Designing an antibody Fv against a BrnT family toxin

Our target is a bacterial toxin of the BrnT family: MYKLKFEWDERKARVNEQKHGVSFTEAETVFYDENARLLYDAEHSSEEDRYIMLGMSDSLLLLVVCHVYKEDEETIRIFSARRANKREQQQYKSFLL

We start from this antibody Fv: VH: EVQLVQSGAEVKKPGESLKISCKGSGYGFDDLNIAWVRQMPGKGLEWMGMIYPGDSNTRYSPSFQGQVTISADKSITTAYLQWSSLKASDTAMYYCARLEETLFSFYIYWGQGTLVTVSS VL: DIVMTQTPLSSPVTLGQPASISCRSSQSQSRPPFKMSVSWLQQRPGQPPRLLIYKVSNRASGVPDRFSGSGAGTDFTLKISRVEAEDVGVYYCMQDLFRPWTFGGGTKVEIK

Computed backbone of the complex, before any changes:
């Protein structure tokens, strides 16, 4: 079982929770979903490689979590999280087949 | 429709400089996300690096860091691969590629390739 | 770097018979578990690579249904149900999630 380390800017976490209703503490649980899909976020990558994780949280919410991997590749910095929309939910279900 | 058109084949001597190009059409320059891939004669594919032209962000494979320069010109939607001093071991086919990916879709477009021959 | 290990190196196949190509991705112990996204490329003689399969099992536009992809964990397979003469070429698996992109060493499919 991997031990993952998470970090984030607390101000961004509060703004994100106000806007999307998702805490970063819940968002980090998505990284333990073995069925999650990882996407390179070319649109938002510039000085660092950014990624999007589509996965199920411990509360059984399907989330879209924007993050980066730190240089040690074990620390994940989260900078946004939201619930998946209907189209994203259908795509996630197709991955399980 | 996205198209990538590369400059023509090159025959060079060791020590010469070279800049090859990959001109895109069908997308805007700010979206120009172009990778360069080397294929040595009879060998497989090697990712050399990429450019994200919005702010000149460049990523290189460790094997190519310091060996080549990747750049772009926004005004003509063109990416470049450049050597300051060619070696015989640079003889290869060079492809540019553009990957467009979302959570739902995956498209990869390849240029036709530029054959670079470096010989004494 | 993610290492993509592809077998076999050569797959001579009787026309009309199936072919199966395997690819295994390495996984860093420092990365979280997730479904690896693998693509399959075809390179016919003298041509640039062409996308066949993306995100493990999805056929690209215009790819015949005799091509199928599957996978679980770090093990992925490309199958050609009935090999045709136009299928001659080299096949590569590929990952593009992490930089650098990495490719399998290639499998040459040829008619025996």
């Amino acid at each position: 079982m991997y031990k993952l380390k998470f970090e984030w800017d607390e101000r961004k976490a509060r703004v994100n929770e106000q806007k999307h209703g998702v805490s970063f503490t819940e968002a980090e649980t998505v990284f333990y979903d073995e069925n999650a899909r990882l996407l390179y976020d070319a649109e938002h990558s510039s000085e660092e490689d950014r990624y999007i994780m589509l996965g199920m949280s411990d509360s059984l919410l399907l989330l879209v979590v924007c993050h980066v991997y730190k240089e040690d590749e074990e620390t994940i910095r989260i900078f946004s999280a939201r619930r998946a929309n209907k189209r994203e939910q259908q795509q996630y279900k197709s991955f399980l087949l | 429709e996205v198209q990538l058109v590369q400059s023509g084949a090159e025959v060079k001597k060791p020590g010469e400089s070279l800049k090859i190009s990959c001109k895109g059409s069908g997308y805007g320059f700010d979206d120009l996300n172009i990778a360069w891939v080397r294929q040595m004669p009879g060998k497989g594919l090697e990712w050399m690096g990429m450019i994200y032209p919005g702010d000149s962000n460049t990523r290189y494979s460790p094997s190519f860091q310091g060996q080549v320069t990747i750049s772009a010109d926004k005004s003509i939607t063109t990416a470049y691969l450049q050597w300051s001093s060619l070696k015989a071991s640079d003889t290869a086919m060079y492809y540019c590629a553009r990957l467009e990916e979302t959570l739902f879709s995956f498209y990869i477009y390849w240029g036709q390739g530029t054959l670079v021959t470096v010989s004494s | 770097d993610i290492v993509m290990t592809q077998t076999p190196l050569s797959s001579p196949v009787t026309l009309g018979q199936p072919a199966s190509i395997s690819c295994r991705s390495s996984q860093s112990q420092s990365r979280p578990p997730f479904k690896m996204s693998v693509s399959w490329l075809q390179q016919r003689p003298g041509q640039p690579p062409r996308l066949l399969i993306y995100k493990v099992s999805n056929r690209a536009s215009g790819v015949p249904d005799r091509f199928s992809g599957s996978g679980a964990g770090t093990d992925f397979t490309l199958k050609i149900s009935r090999v045709e003469a136009e299928d001659v070429g080299v096949y590569y698996c590929m990952q593009d999630l992490f930089r650098p992109w990495t490719f399998g060493g290639g499998t040459k499919v040829e008619i025996k």

The site centres on a target strand running from R37 to Y40, with an acidic loop just beyond it. At the start, heavy L103 and light F34, L97, F98 and R99 gather on the strand. Heavy CDR2 meets the loop, and light CDR1 reaches toward target L4, Y69 and E73.

All structures here are models, and computation, not measurement, decides whether a change strengthens, weakens or maintains binding. Numbering is sequential along each chain, and binder residues are marked heavy or light.

We begin with heavy T102M and light L97W, whose predicted effect is strongly negative. Heavy T102 only grazes target L39, while light L97, in CDR3, rests on target L38 and L39. The variant yields no reliable pose. Tryptophan may be too bulky here, but we cannot separate the two substitutions.

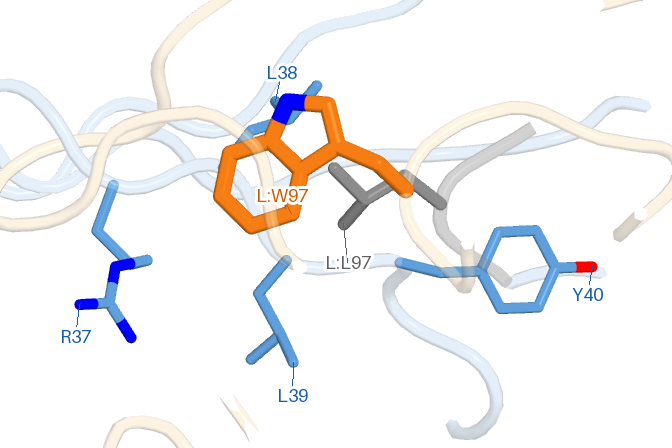
Light L97W is overlaid on the earlier pose, with the old side chain gray, the new one orange and target R37 to Y40 blue. These views use one predicted model apiece and draw its polar contacts as dashes; the text goes by what most predictions agree on, which may be fewer bonds.

Next come heavy D55E and R59N, both in CDR2. The predicted effect is negative. Heavy position 55 gives up only a faint touch on target S46. Heavy R59, however, forms a salt bridge with target D49, which the short, neutral asparagine hardly reaches. Losing that charge pair is the likelier cause.

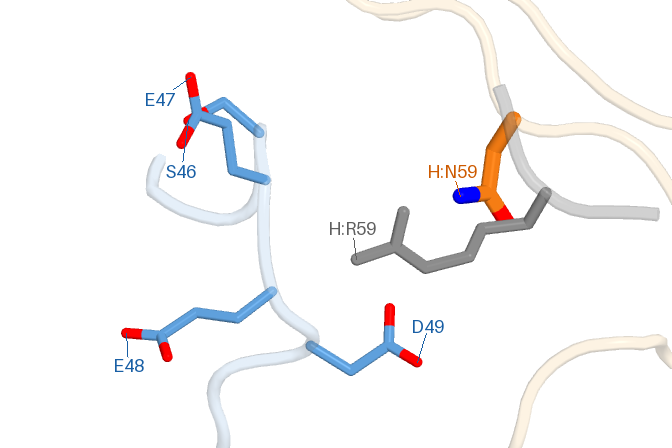
Heavy R59N is shown beside target S46 to D49.

Heavy L103F alone, in CDR3, has a neutral predicted effect. The ring keeps leucine's contacts with target L39 and L54 and trades target E88 for R37 and I52. Meanwhile heavy CDR2 loses contacts with target S45 and S46, so gains and losses may cancel. We keep the starting design.

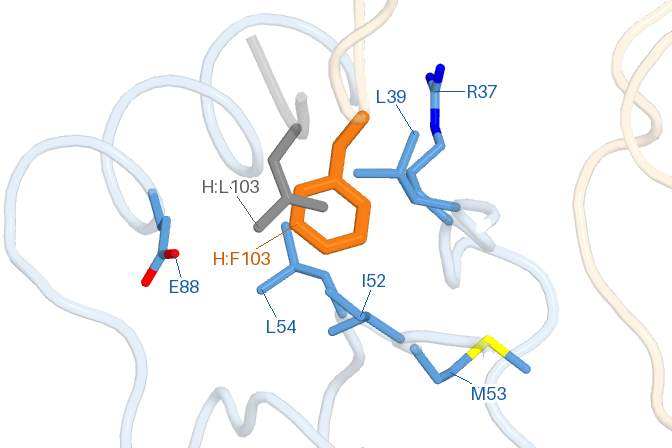
Heavy L103F is shown with target R37, L39, I52, L54 and E88.

For heavy D55N with light P33N, the predicted effect is positive. Heavy D55 merely brushes target S46, whereas the asparagine hydrogen bonds to the backbone of target E43. Light position 33 leaves target E34 and just grazes F31. The pose shifts, heavy N57 moves its hydrogen bond from the backbone of target S46 to that of E43, and heavy M50 meets target Y40. A neutral hydrogen bond donor plausibly suits this acidic loop better than aspartate, though neither substitution is tested alone. Both carry forward.

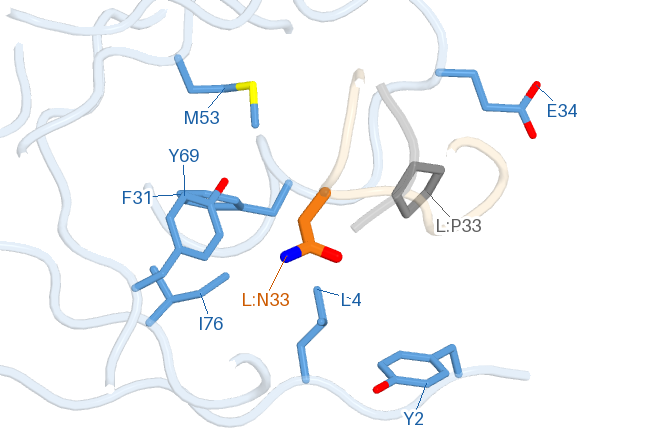
Light P33N appears with target L4, F31 and E34.

Now we combine heavy R59K with light R31F and R99I. Against the new best design so far, the predicted effect is negative. Lysine retains the salt bridge to target D49 but loses contact with E48. Light I99 still lies against target Y40, without the earlier backbone hydrogen bond to Y51. Light position 31, previously without a steady partner, gains target F31, L38, M53 and Y69, which apparently does not offset the losses.

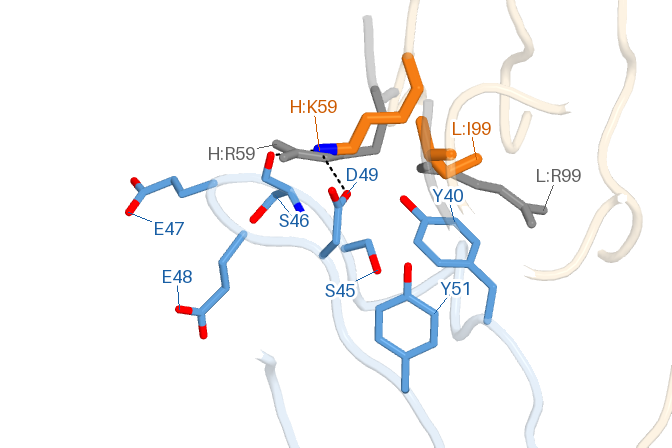
Heavy R59K and light R99I are drawn with target Y40, E48, D49 and Y51.

Heavy L103F returns, now in the shifted pose, and its predicted effect is positive. Leucine already touches target R37, L38, L39 and L54. Phenylalanine keeps these and adds target I52, although a backbone hydrogen bond to R37 drops out. Light CDR1 also gains contacts. The ring probably fills this largely hydrophobic patch more fully, and this time heavy CDR2 keeps its hold. The same substitution can thus fare differently in a new background. We carry it forward.

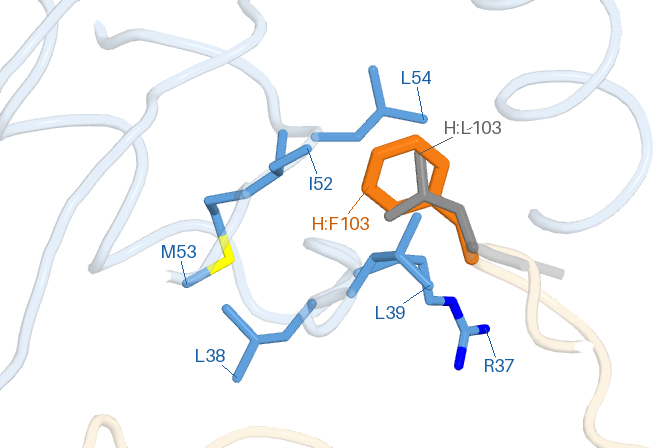
Heavy L103F is shown among target R37, L38, L39, I52 and L54.

Heavy R59S, heavy F104S and light R31F together have a strongly negative predicted effect. By now heavy R59 lies along the acidic loop, bonding to the backbone of target S46 and E47 and pairing with D49. Serine loses all of that. Heavy position 104 gives up target R37, L54 and Q91, keeping only F95. Light F31 settles on target Y69 and E73 as the pose shifts. The two truncations seem the likely cost.

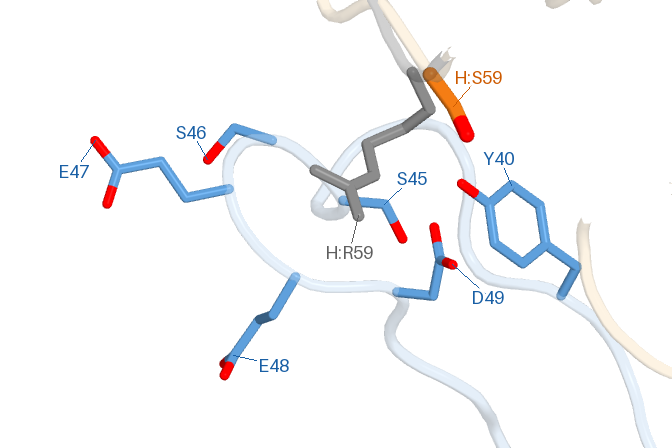
Heavy R59S is drawn beside target S45 to D49.

With light R31Y alone, the predicted effect is neutral. Arginine only skims target Y2, L4 and Y69, while tyrosine nestles against target F31, L38 and M53 and hydrogen bonds to H67. But light Q29 loses target Y2, and light S30 loses its bond to target E73. The loop seems to exchange one grip for another, and arginine stays.

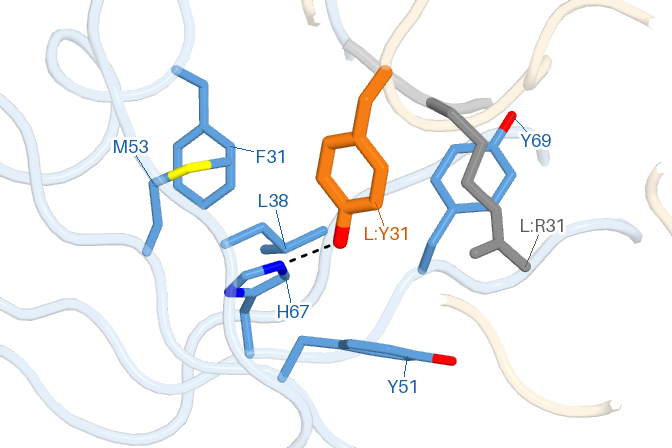
Light R31Y appears with target F31, L38, M53 and H67.

We turn to heavy N55R with R59Y, where the predicted effect is strongly negative. Heavy R55 preserves the backbone bond to target E43. Heavy Y59, though, scarcely reaches the loop and has no charge to offer target D49. Neighbouring heavy M50, Y52 and N57 lose contacts too, suggesting that much of CDR2 loosens.

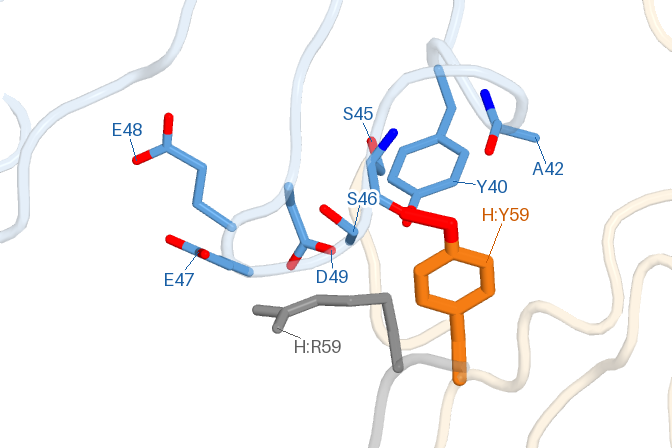
Heavy R59Y is shown with target Y40, S45, S46 and D49.

Take heavy E101R with light R31W and P32Q. The predicted effect is strongly negative. The first two positions have only marginal contacts beforehand, while light P32 sits against target L4, F31 and Y69. No dependable pose emerges, so the contacts cannot tell us which substitution is responsible.

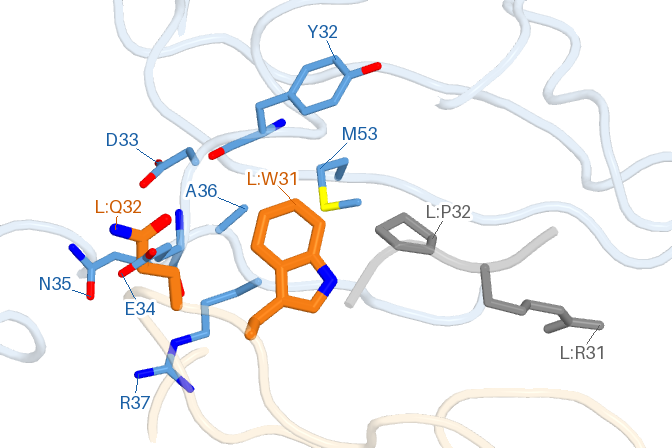
Light R31W and P32Q are overlaid on the earlier pose, near target Y32 to R37 and M53.

Within light CDR1, Q29L, S30I and P32S give a negative predicted effect. Light position 29 lets go of target Y2, and light position 30 of target E73 and E74. Light S32 replaces proline's packing with a hydrogen bond to target Y69. Light R31 gains a salt bridge to target E73, but the lost packing may matter more.

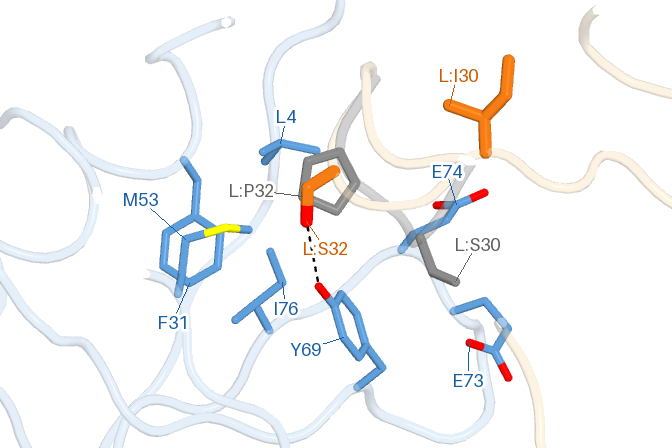
Light P32S and S30I are drawn with target L4, F31, Y69, E73 and E74.

When heavy N57Q joins heavy E101L, the predicted effect is strongly negative. Glutamine keeps target S46 but loses S45 and the backbone bond to E43, and heavy M50, Y52 and R59 also shed contacts. Leucine firms up a faint contact with target L39. The longer amide may fit poorly against the loop, though this pair does not isolate it.

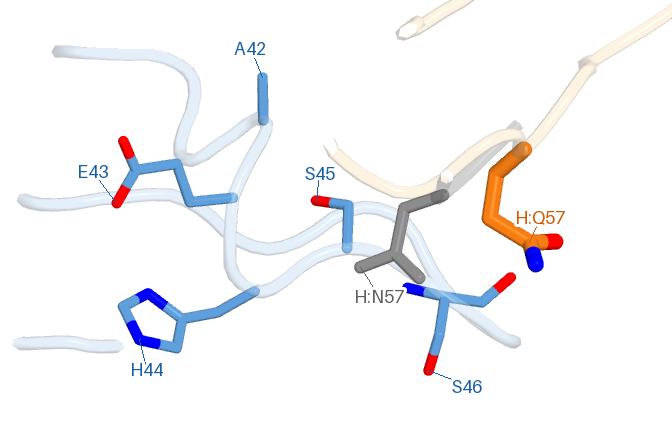
Heavy N57Q is shown beside target A42 to S46.

For heavy R59Q and F103E, the predicted effect is strongly negative. There is no trustworthy pose to inspect, so we reason from the old contacts. Glutamine removes the charge that pairs with target D49, and glutamate would put a carboxylate where the ring meets target L39, I52 and L54. Either could be costly.

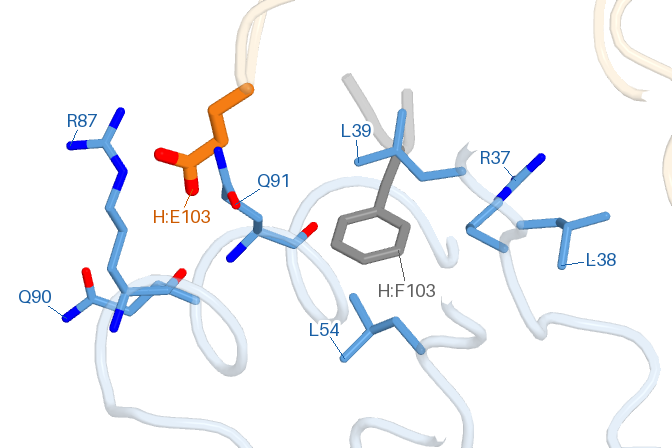
Heavy F103E is overlaid on the earlier pose, with target R37, L38, L39 and L54.

Pairing heavy F104G with light P32S has a negative predicted effect. Glycine removes the ring that lies on target R37, L54, Q91 and F95, leaving only glancing contact with the last two. Serine finds no lasting partner in place of target L4, F31 and Y69. Both sites lose packing with nothing in return, which may explain the result.

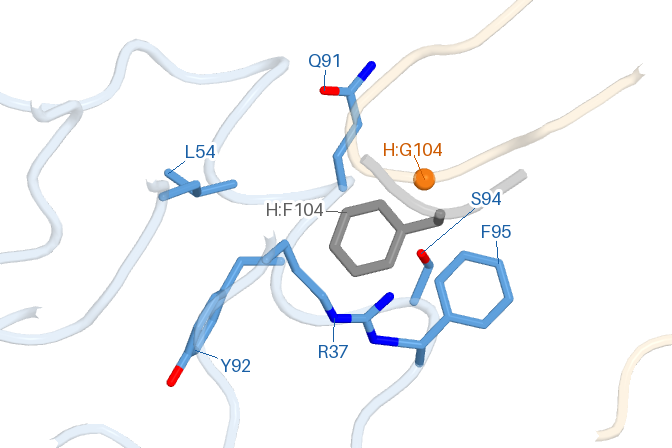
Heavy F104G appears with target R37, L54, Q91 and F95.

With heavy Y52N and light N33M, we see a negative predicted effect. Tyrosine covers target A42 and E43, which the smaller asparagine hardly reaches. Light position 33 has no steady contact either way, although neighbouring residues lose target Y2 and F31. The missing ring is a plausible cause, but the light chain may contribute.

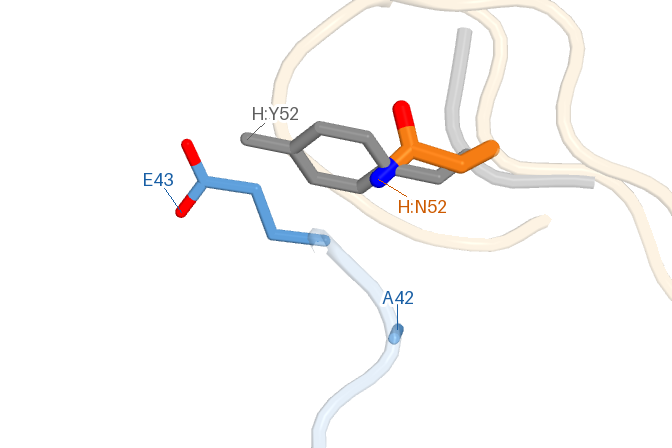
Heavy Y52N is drawn beside target A42 and E43.

Light S30I by itself is neutral in its predicted effect. It exchanges a hydrogen bond to the backbone of target E73 for wider packing on target L4, Y69, E73 and E74. Light P32 loses target F31 and Y69, so this looks like an even trade. Serine stays.

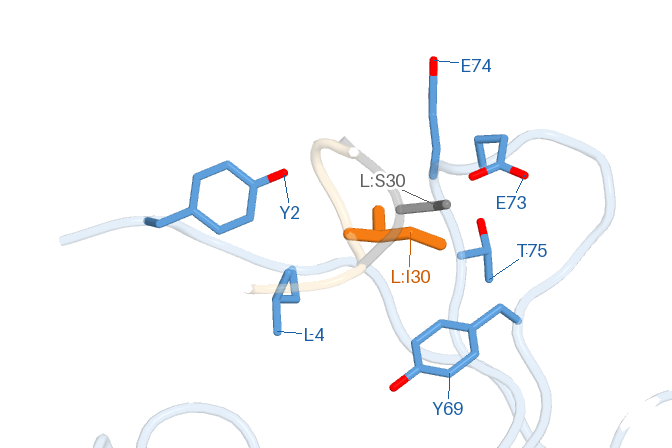
Light S30I is shown with target L4, Y69, E73 and E74.

For heavy F104T, the predicted effect is also neutral. Threonine gives up target R37, L54 and Q91 but holds F95, which heavy F103 now touches too. The ring therefore appears dispensable, a reason for caution in blaming this position for the earlier serine and glycine variants. The best design so far is unchanged.

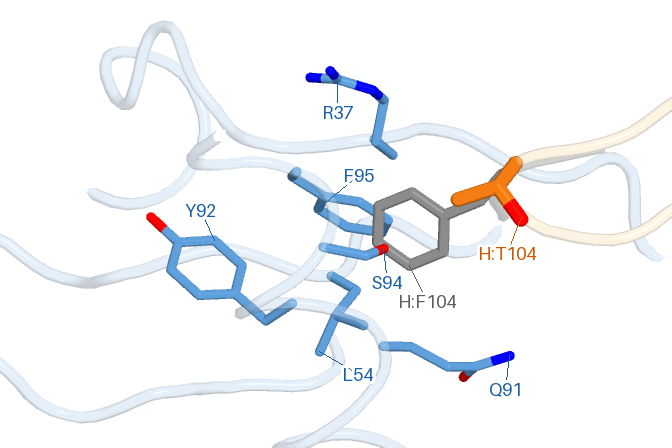
Heavy F104T appears with target R37, L54, Q91 and F95.

Now consider light P32S, F34V and S37E. The predicted effect is positive. Light position 32 moves from target L4, F31 and Y69 to Y2, and the valine keeps target L38 while releasing M53. Light S37 has no steady contact, but glutamate forms a salt bridge with target R37. Light K35 also gains a bond to the backbone of target E34. The new charge pair is an attractive explanation, especially with positive light K55 close to that same arginine, but no variant isolates it. All three substitutions are kept.

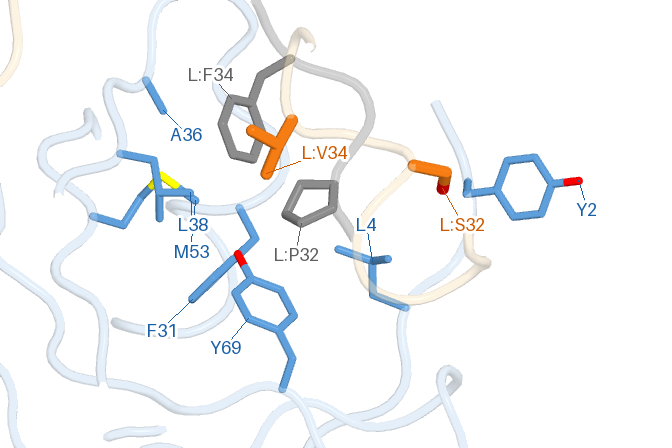
Light P32S and F34V are drawn with target Y2, L4, F31, L38, M53 and Y69.

That gives us the best design overall: VH: EVQLVQSGAEVKKPGESLKISCKGSGYGFDDLNIAWVRQMPGKGLEWMGMIYPGNSNTRYSPSFQGQVTISADKSITTAYLQWSSLKASDTAMYYCARLEETFFSFYIYWGQGTLVTVSS VL: DIVMTQTPLSSPVTLGQPASISCRSSQSQSRSNVKMEVSWLQQRPGQPPRLLIYKVSNRASGVPDRFSGSGAGTDFTLKISRVEAEDVGVYYCMQDLFRPWTFGGGTKVEIK

It carries heavy D55N and L103F with light P32S, P33N, F34V and S37E. Its predicted binding is far better than that of the starting design, and its interface is modelled with confidence.

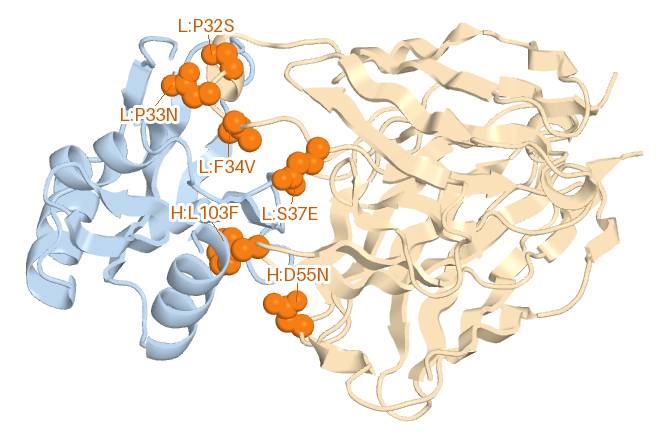
The whole final complex is shown with the target pale blue, the binder pale orange and the changed side chains as orange spheres.

So what does this target want? At its acidic loop, the predictions favor arginine at heavy 59, pairing with target D49 and bonding to the nearby backbone. They favor asparagines at heavy 55 and 57 for the backbone of target E43, with tyrosine at heavy 52 alongside. On the central strand they favor phenylalanine at heavy 103, reaching target I52, supported by nonpolar side chains at light 34, 97 and 98 around target L38 and by light R99 on target Y40. The preferred design also offers target R37 an acid at light 37.

There is more freedom at heavy 104 and light 30 and 31, where single substitutions change the contacts with little predicted effect. The predictions discourage replacing heavy R59, since every variant that does so falls behind, even with lysine. They also argue against an acid at heavy 103, a longer amide at heavy 57, a smaller residue at heavy 52 and a bulky ring at light 97, although each of these warnings comes from substitutions made in combination.